Mutating a nanobody against a phage tail completion protein

The surface covered here is mostly one helix of the target, running from R5 to S14, with the loop I15 to K19 that follows it and two strand residues, F23 and Y38, close by. The helix is strongly basic: R5, R6 and K11 carry positive charge, and H9 can. Between them sit greasy L7 and L13 and polar Q10 and S14. The target is a tail completion protein from an unclassified member of the Caudoviricetes, the tailed bacteriophages, and the sequence may be only one domain of it.

The binder is a nanobody, numbered sequentially along the chain rather than by an antibody scheme. Its three variable loops are CDR1, CDR2 and CDR3. Every structure and every outcome below is computed; nothing was measured in a laboratory.

Target sequence: MNERRRLLHQKFLSINRVKAAYFNPTNNVKMVYPCIRYSLVGEAVRFAANGRYITRDRYLVTVIDPDPDSQIYKELEKNPYYSFERMYSADGLCHFTGSIYF

Starting nanobody: QVQLVESGGGLVQAEGSLRLSCLVSGDLFNLVTLGWYRQAPGKQREFVARIALDGKKFYADSVRGRFTISKDNSKKTLYLQMGSLQPEDTAVYYCRLMLDPDYWGQGTQVTVSS

The predicted pose of the binder on its target:
């Protein structure tokens, strides 16, 4: 078990209104909403202000919420290592897609 | 491996109170989110409450103000204090260790009579 992924999973579950978090869910998983879906997309290096390297994994993260004013997204947006990419709606669910470096 | 054992269920009159306990074996108790779920006859299992790793507590709307989740880290025990019980609270109550994959207890029956 990847310890940093476990910690990230628990951080998602500390957000109010999140009913579930899913790592790389397969097509046969019955998802419960609102939820956070995430997958590992690579390793990334970030430079600190004084030139030091900080290494974090990059996760694609999607908040899936029937509420277009998602409180989950608003809480996630406060994370300085989160980068919003796009929002779209389908089948009554709002999708807030972005990346988190963790 | 991890085992979760619920206790404290039983028969209680409406407006009564009950306290459920869940003893968690193994080393994960302080490393993951813990929760309570319930399943009434003929219904899907539903969320009741959880306590996140940082100590934040979350409740289903149907139980907010009546139920309190808590834990004792030294006893590795999760609690659900249930007050103002109604017949609609009748269900099997399960504790859950919320990891991917999840671990579940075998459940304890709560029956609320009129």
């Amino acid at each position: 078990m990847n310890e940093r992924r476990r910690l990230l999973h628990q951080k998602f579950l500390s957000i109010n209104r999140v009913k579930a978090a899913y790592f790389n869910p397969t097509n046969n998983v019955k998802m419960v909403y609102p939820c956070i879906r995430y997958s590992l997309v690579g390793e990334a290096v970030r430079f600190a202000a004084n030139g030091r390297y900080i290494t974090r994994d990059r996760y694609l993260v999607t908040v899936i919420d029937p509420d277009p004013d998602s409180q989950i997204y608003k809480e996630l947006e406060k994370n300085p290592y989160y980068s919003f990419e796009r929002m779209y709606s389908a089948d009554g669910l709002c999708h807030f897609t972005g990346s988190i470096y963790f | 491996q991890v085992q979760l054992v619920e206790s404290g269920g039983g028969l209680v009159q409406a407006e009564g109170s009950l306290r459920l306990s869940c003893l968690v074996s193994g080393d994960l108790f302080n490393l993951v989110t813990l929760g309570w779920y319930r399943q009434a006859p003929g219904k899907q299992r539903e969320f009741v409450a959880r306590i996140a790793l940082d100590g934040k507590k979350f409740y289903a709307d149907s139980v907010r103000g009546r139920f309190t989740i808590s834990k004792d880290n030294s006893k590795k025990t999760l609690y659900l204090q249930m007050g103002s019980l109604q017949p609609e609270d009748t269900a099997v109550y399960y504790c859950r260790l919320m990891l991917d994959p999840d671990y579940w207890g075998q459940g304890t029956q709560v029956t609320v009579s009129s």

The starting design has no predicted pose that can be trusted, so its contacts cannot be named. Each design below is made from the best design so far and compared with it.

1. L99D swaps a greasy leucine in CDR3 for a negatively charged aspartate. Following L99D, the binder–target complex is predicted to show impaired binding, so L99 stays. Neither version has a reliable pose, so the contacts cannot explain the result. On charge alone, an acid might be expected to suit such a basic helix, but the prediction does not bear that out here.

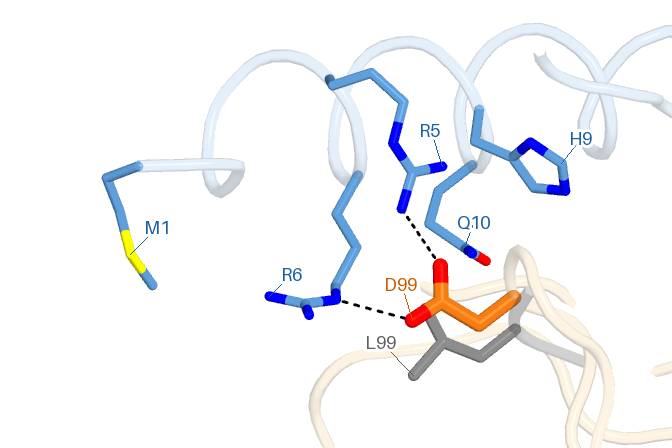
Close-up of L99D, with the old side chain gray, the new one orange and target residues M1, R5, R6, H9 and Q10 blue. The close-ups each come from a single predicted structure, whose polar contacts are dashed; the description keeps to bonds found in a majority of the models.

2. D100E, next door in CDR3, keeps the negative charge and lengthens the side chain by one carbon. The predicted interface for D100E is likely worse than that of the best design so far, and D100 is kept. Again there is no dependable pose before or after, so the model offers no contact to blame. Since the charge is unchanged, the extra length may be what fits poorly.

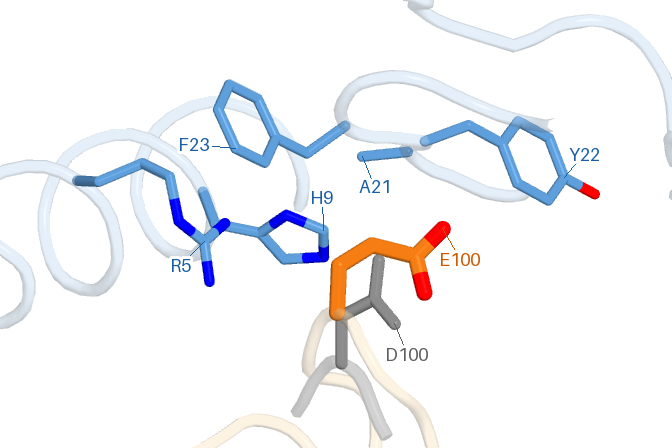
Close-up of D100E, with target residues R5, H9, A21, Y22 and F23.

3. A52L puts a bulkier greasy side chain into CDR2. Judged against the best design so far, A52L confers no predicted change in binding to the target, and it is not carried forward. With no trustworthy pose for either version, it is unclear whether residue 52 even faces the target in these two models.

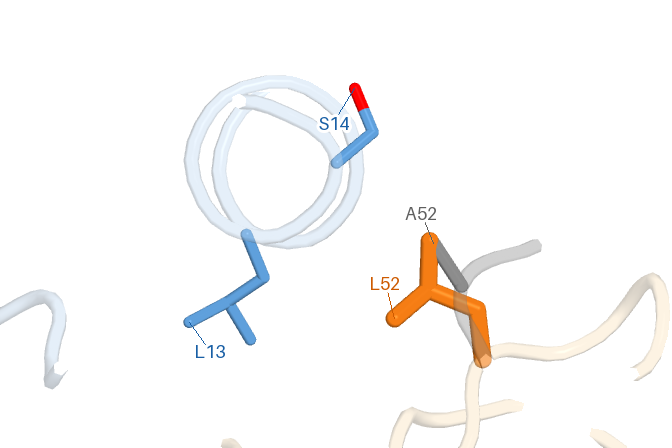
Close-up of A52L, with target residues L13 and S14.

4. A change is made to CDR2: L53I, which trades leucine for an isomer that branches closer to the backbone. The predicted outcome for binding is an improvement, and I53 is carried forward. The complex now has a usable pose, in which I53 rests against the target's Q10. The branched shape may fit that spot better, though the lack of an earlier pose rules out a direct comparison.

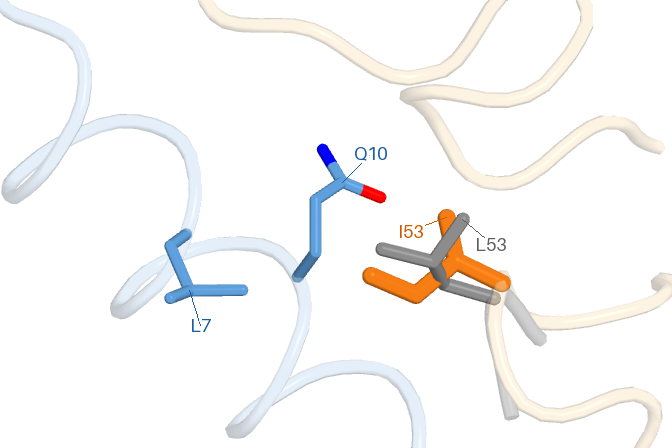
Close-up of L53I, with target residues L7 and Q10.

5. D100E is tried again, now alongside I53. When you put D100E into the binder, predicted affinity for the target falls a long way, and D100 stays. In the best design so far, the side chain of D100 hydrogen-bonds to the backbone of the target's F23. With E100 the pose is no longer reliable. The longer side chain may not suit that hydrogen bond.

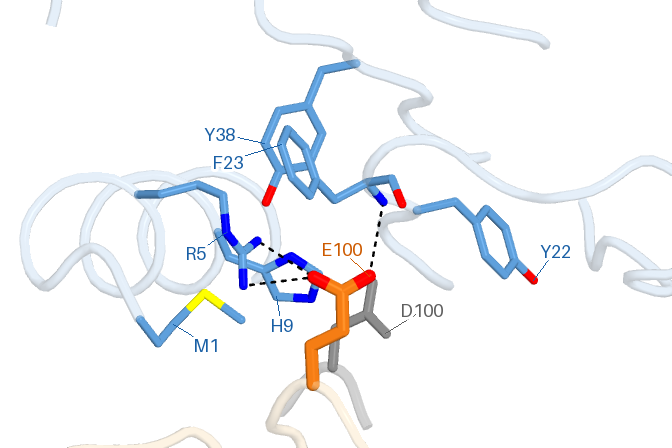
Close-up of D100E, with target residues M1, R5, H9, Y22, F23 and Y38.

6. T33N/L99I/D100P changes one CDR1 residue and two in CDR3. The variant's predicted binding to the target underperforms the best design so far by a wide margin, and none of the three is kept. Before the change, T33 hydrogen-bonds to the target's Q10 through both its backbone and its side chain and sits against L13. L99 lies against M1 and R6, and D100 holds the backbone of F23. All of this disappears with the trusted pose. Proline at 100 has no side-chain group to replace aspartate's hydrogen bond, which may contribute, but the three mutations cannot be separated.

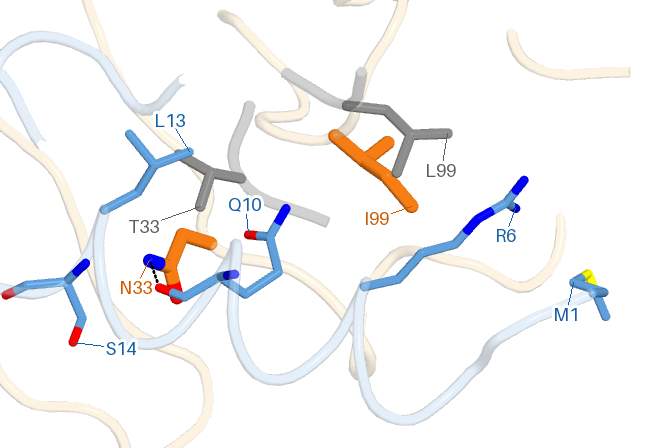
Close-up of T33N and L99I, with target residues M1, R6, Q10, L13 and S14.

7. N30S/L34I/D54Y/D100E spans all three loops. Following these mutations, the binder–target complex is predicted to show improved binding, and all four are carried forward. S30 and L34I's new isoleucine have no steady contact with the target, just like the residues they replace. At 54, a marginal contact with S14 becomes a marginal one with L7 and K11. The clearest gain is at 100: D100's bond to the F23 backbone gives way to a salt bridge between E100 and the target's R5, plus packing against H9. Contacts from L31 to R6 and from L99 to M1 and R6 are lost. Opposite charges plausibly favor the E100–R5 pairing, yet D100E fared poorly alone, so the credit belongs to the group.

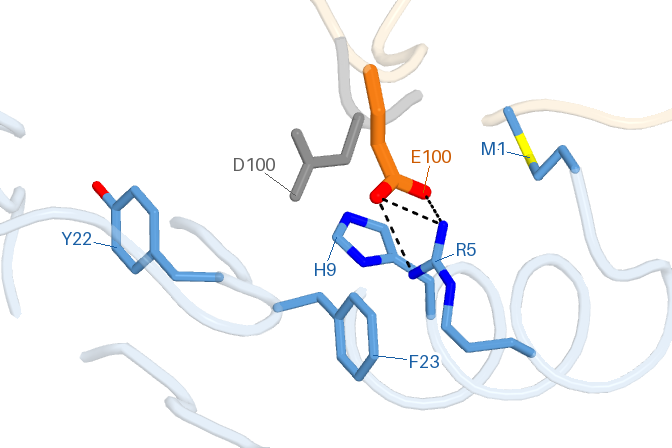
Close-up of D100E, with target residues M1, R5, H9, Y22 and F23.

8. L31F/Y54F/F58Y shuffles bulky side chains in CDR1 and CDR2. The predicted interface is likely far worse than that of the best design so far, and the mutations are dropped. L31 and Y54 make only marginal contacts, with Q10 and with L7 and K11 respectively. F58 does more, lying against the target's S14, I15 and N16. No trustworthy pose survives. One possible cost is the polar hydroxyl that Y58 brings to a packed position, but the mutations were not tested apart.

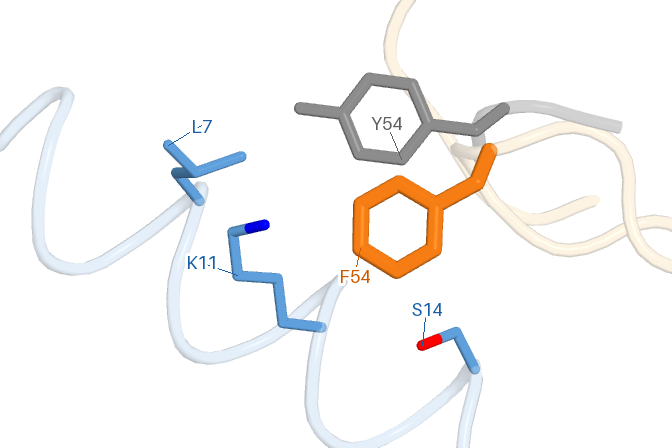
Close-up of Y54F, laid onto the earlier design's pose, with target residues L7, K11 and S14.

9. L99D returns on its own in CDR3. Judged against the best design so far, L99D confers strongly diminished predicted binding to the target, and L99 remains. That leucine has no steady target contact at this stage, so no lost contact of its own explains the drop. The variant has no reliable pose to say more.

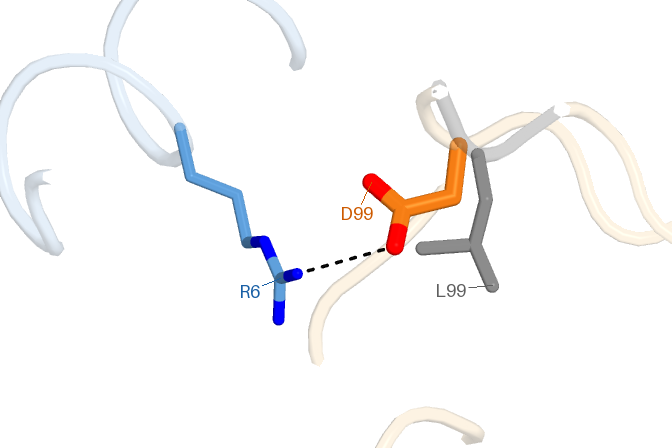
Close-up of L99D, with target residue R6.

10. A change is made to CDR2: G55D, giving a bare glycine a negatively charged side chain. The predicted outcome for binding is an improvement, and D55 is carried forward. Neither G55 nor D55 steadily touches the target. The gains appear beside it: I53 now also packs against the target's K11, and Y54 forms a hydrogen bond with K11. D55 may help indirectly, perhaps by settling the loop or by adding negative charge near a basic surface.

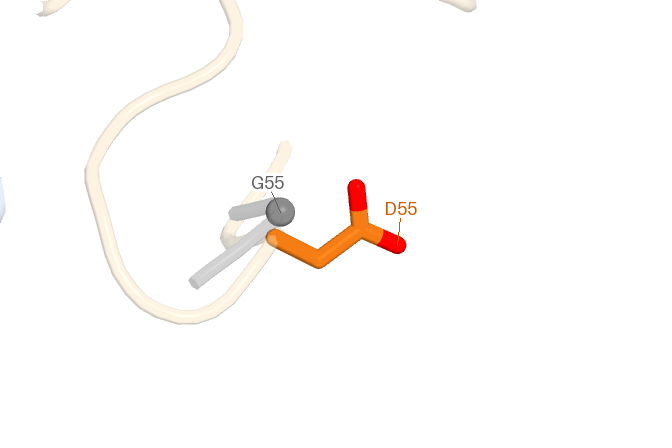
Close-up of G55D, with no target residue close enough to be drawn.

11. A52L/Y54K/K56G/R96G alters three CDR2 residues and one in CDR3. When you put these into the binder, predicted affinity for the target falls sharply, and all four are discarded. Before the change, A52 sits against the target's S14, Y54 hydrogen-bonds to K11, and the side chain of K56 bonds to the backbone of S14 while packing on it. R96 only grazes K19. The variant has no dependable pose. Y54K would set one positive charge near another, K11, which may hurt, but its share is unknown.

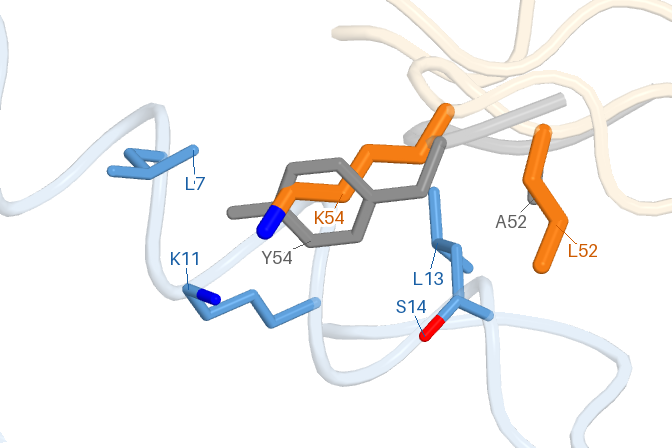
Close-up of A52L and Y54K, laid onto the earlier design's pose, with target residues L7, K11, L13 and S14.

12. L31W/T33V/R50Q/I53L touches two residues in CDR1 and two in CDR2. The variant's predicted binding to the target underperforms the best design so far by a large margin, and nothing is kept. At stake are T33's two hydrogen bonds to Q10 and its contact with L13, I53's packing on Q10 and K11, and a marginal touch from L31 to Q10. R50 matters too: its side chain bonds to the backbone of the target's L13, I15 and V18. Glutamine is shorter than arginine and may not reach all three, though no single mutation can be blamed.

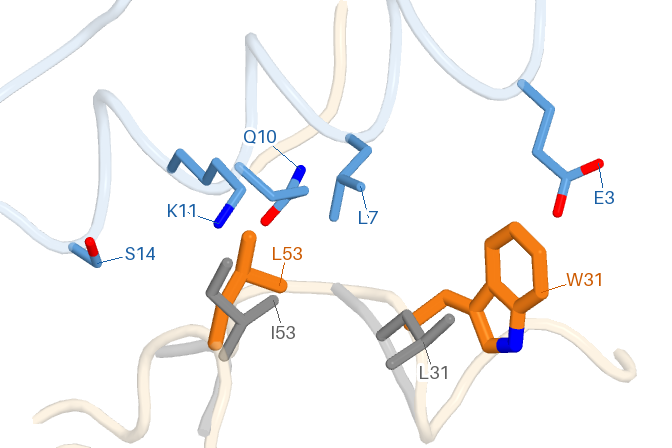
Close-up of I53L and L31W, laid onto the earlier design's pose, with target residues E3, L7, Q10, K11 and S14.

13. I53L/E100D/P101V makes one change in CDR2 and two in CDR3. Following these mutations, the binder–target complex is predicted to show impaired binding, and the best design so far stands. L53 still packs on the target's Q10 and K11, and residue 101 has no steady contact either way. D100 keeps the salt bridge with R5 but no longer packs against H9. That lost packing is a plausible cost of the shorter acid, although the other two changes may contribute.

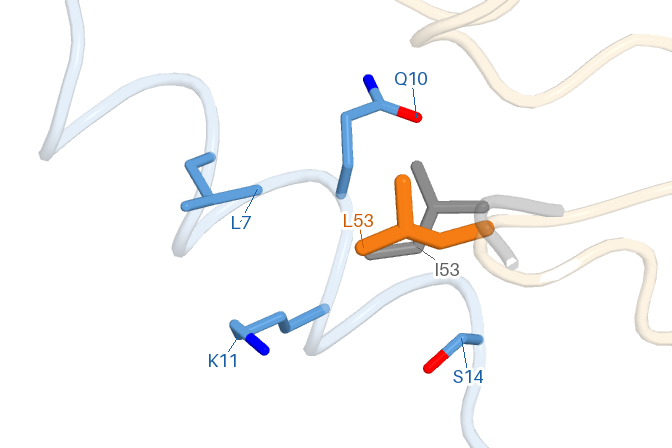
Close-up of I53L, with target residues L7, Q10, K11 and S14.

14. Y54I/R96W/M98K covers CDR2 and CDR3. The predicted interface is likely far worse than that of the best design so far, and all three are rejected. Y54 had its hydrogen bond with the target's K11, and R96 a marginal touch on K19. M98 bonds to Q10 through its backbone and packs its side chain on L13. The variant's pose cannot be trusted. A charged lysine is a poor match for greasy L13, which may be part of the trouble.

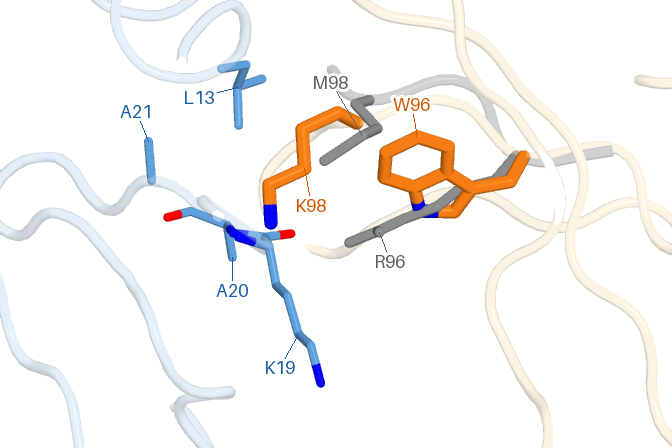
Close-up of M98K and R96W, laid onto the earlier design's pose, with target residues L13, K19, A20 and A21.

15. I53L/M98L/E100D/D102T makes four modest swaps in CDR2 and CDR3. Judged against the best design so far, they confer strongly diminished predicted binding to the target, and none is carried forward. Yet the contacts hardly move. L53 keeps Q10 and K11, L98 keeps Q10 and L13, and D100 keeps both R5 and H9. Residue 102 has no steady contact before or after. The one recorded loss is R50's hydrogen bond to the backbone of I15, which seems too little to explain so large a fall.

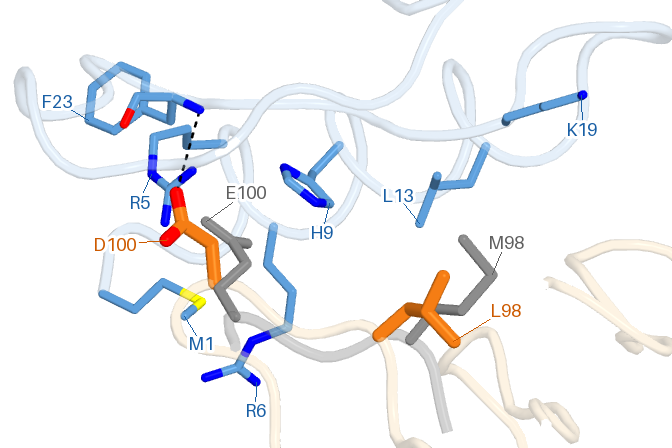
Close-up of E100D and M98L, with target residues M1, R5, R6, H9, L13, K19 and F23.

16. A change is made to CDR2 and CDR3: I53L/K56G/R96H. The predicted outcome for binding is a steep decline, and the earlier residues stay. I53 had been packing on the target's Q10 and K11, K56 holding the backbone of S14, and R96 just reaching K19. No reliable pose remains. Glycine has no side chain with which to replace K56's hydrogen bond, a likely part of the loss, though the mutations came together.

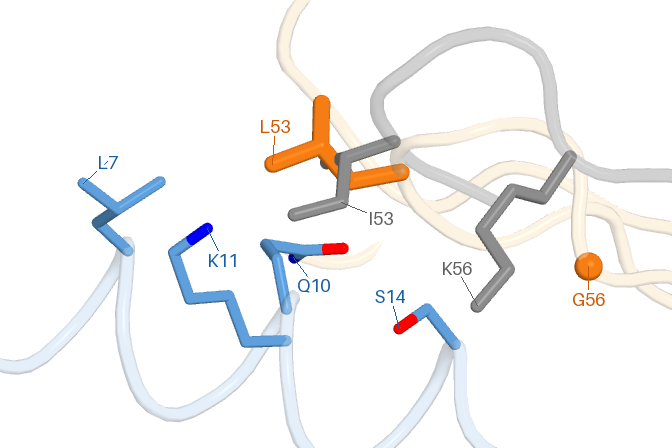
Close-up of I53L and K56G, with target residues L7, Q10, K11 and S14.

17. L99D/P101D/D102T rewrites a stretch of CDR3. When you put these three into the binder, predicted affinity for the target rises, and all are carried forward. L99 had no steady contact. D99 now forms a salt bridge with the target's R6, and its backbone hydrogen-bonds to H9. Residues 101 and 102 still make no steady contact, but V32 gains packing on R6, and E100 gains packing on F23. Opposite charges suit the D99–R6 pair. Since L99D did poorly alone, its neighbors may be needed to make it work.

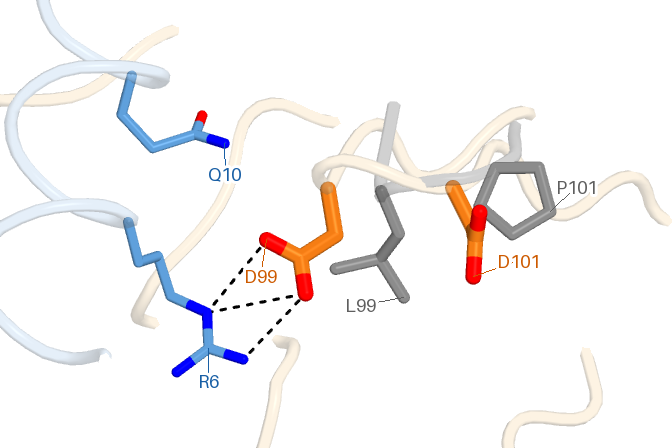
Close-up of L99D and P101D, with target residues R6 and Q10.

18. V32Q/I53V/F58I/E100I changes one CDR1 residue, two in CDR2 and one in CDR3. The variant's predicted binding to the target underperforms the best design so far by a wide margin, and the mutations are dropped. V32 had packed on the target's R6 and Q10, I53 on Q10 and K11, and F58 on S14, I15 and N16. E100 had its salt bridge with R5 and its packing on H9 and F23. The new pose is not dependable. Isoleucine at 100 cannot supply the charge that pairs with R5, one likely cost among four changes.

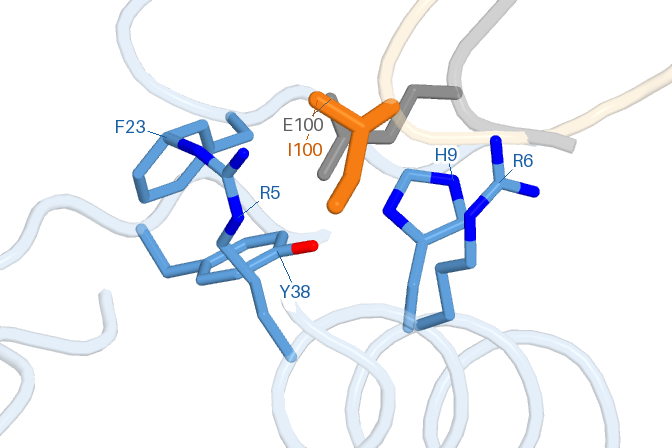
Close-up of E100I, with target residues R5, R6, H9, F23 and Y38.

The overall best is the design carrying L99D/P101D/D102T on top of the earlier gains. It is predicted to bind far better than the start, with a confident modelled interface. It differs from the start by N30S, L34I, L53I, D54Y, G55D, L99D, D100E, P101D and D102T.

Final nanobody: QVQLVESGGGLVQAEGSLRLSCLVSGDLFSLVTIGWYRQAPGKQREFVARIAIYDKKFYADSVRGRFTISKDNSKKTLYLQMGSLQPEDTAVYYCRLMDEDTYWGQGTQVTVSS

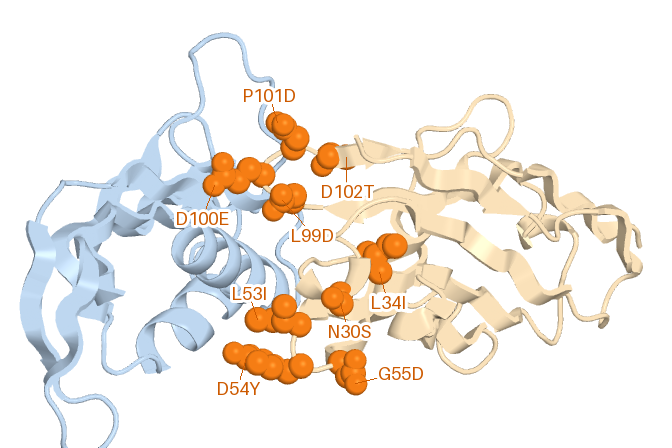
The whole final complex, with the target pale blue, the binder pale orange and the side chains that differ from the start shown as orange spheres.

What does this target want from a binder? The predictions favor acids in CDR3 facing the basic helix: D99 against R6 and E100 against R5. Context matters, though. Both mutations looked worse alone and better only in company, so they are best treated as part of a loop rather than as drop-in fixes.

In CDR2, the predictions favor isoleucine at 53, packed on Q10 and K11. L53I helped by itself, while designs with leucine or valine there fell behind, always alongside other changes. Tyrosine at 54 offers K11 a hydrogen bond, and a broad aromatic at 58, phenylalanine here, covers S14, I15 and N16. A small residue at 52 sits against S14. R50 and K56 are long, polar side chains that reach backbone groups on the target, so positive charge is not ruled out everywhere.

Elsewhere, T33 in CDR1 supplies hydrogen bonds to Q10, V32 packs on R6 and Q10, and M98 in CDR3 covers L13 with a greasy side chain.

What the predictions disfavor is trimming K56 to glycine, shortening R50, removing the acid at 100, or placing lysine at 54 or 98. Those changes were tested only in groups, so each is a reasonable caution rather than a proven fault.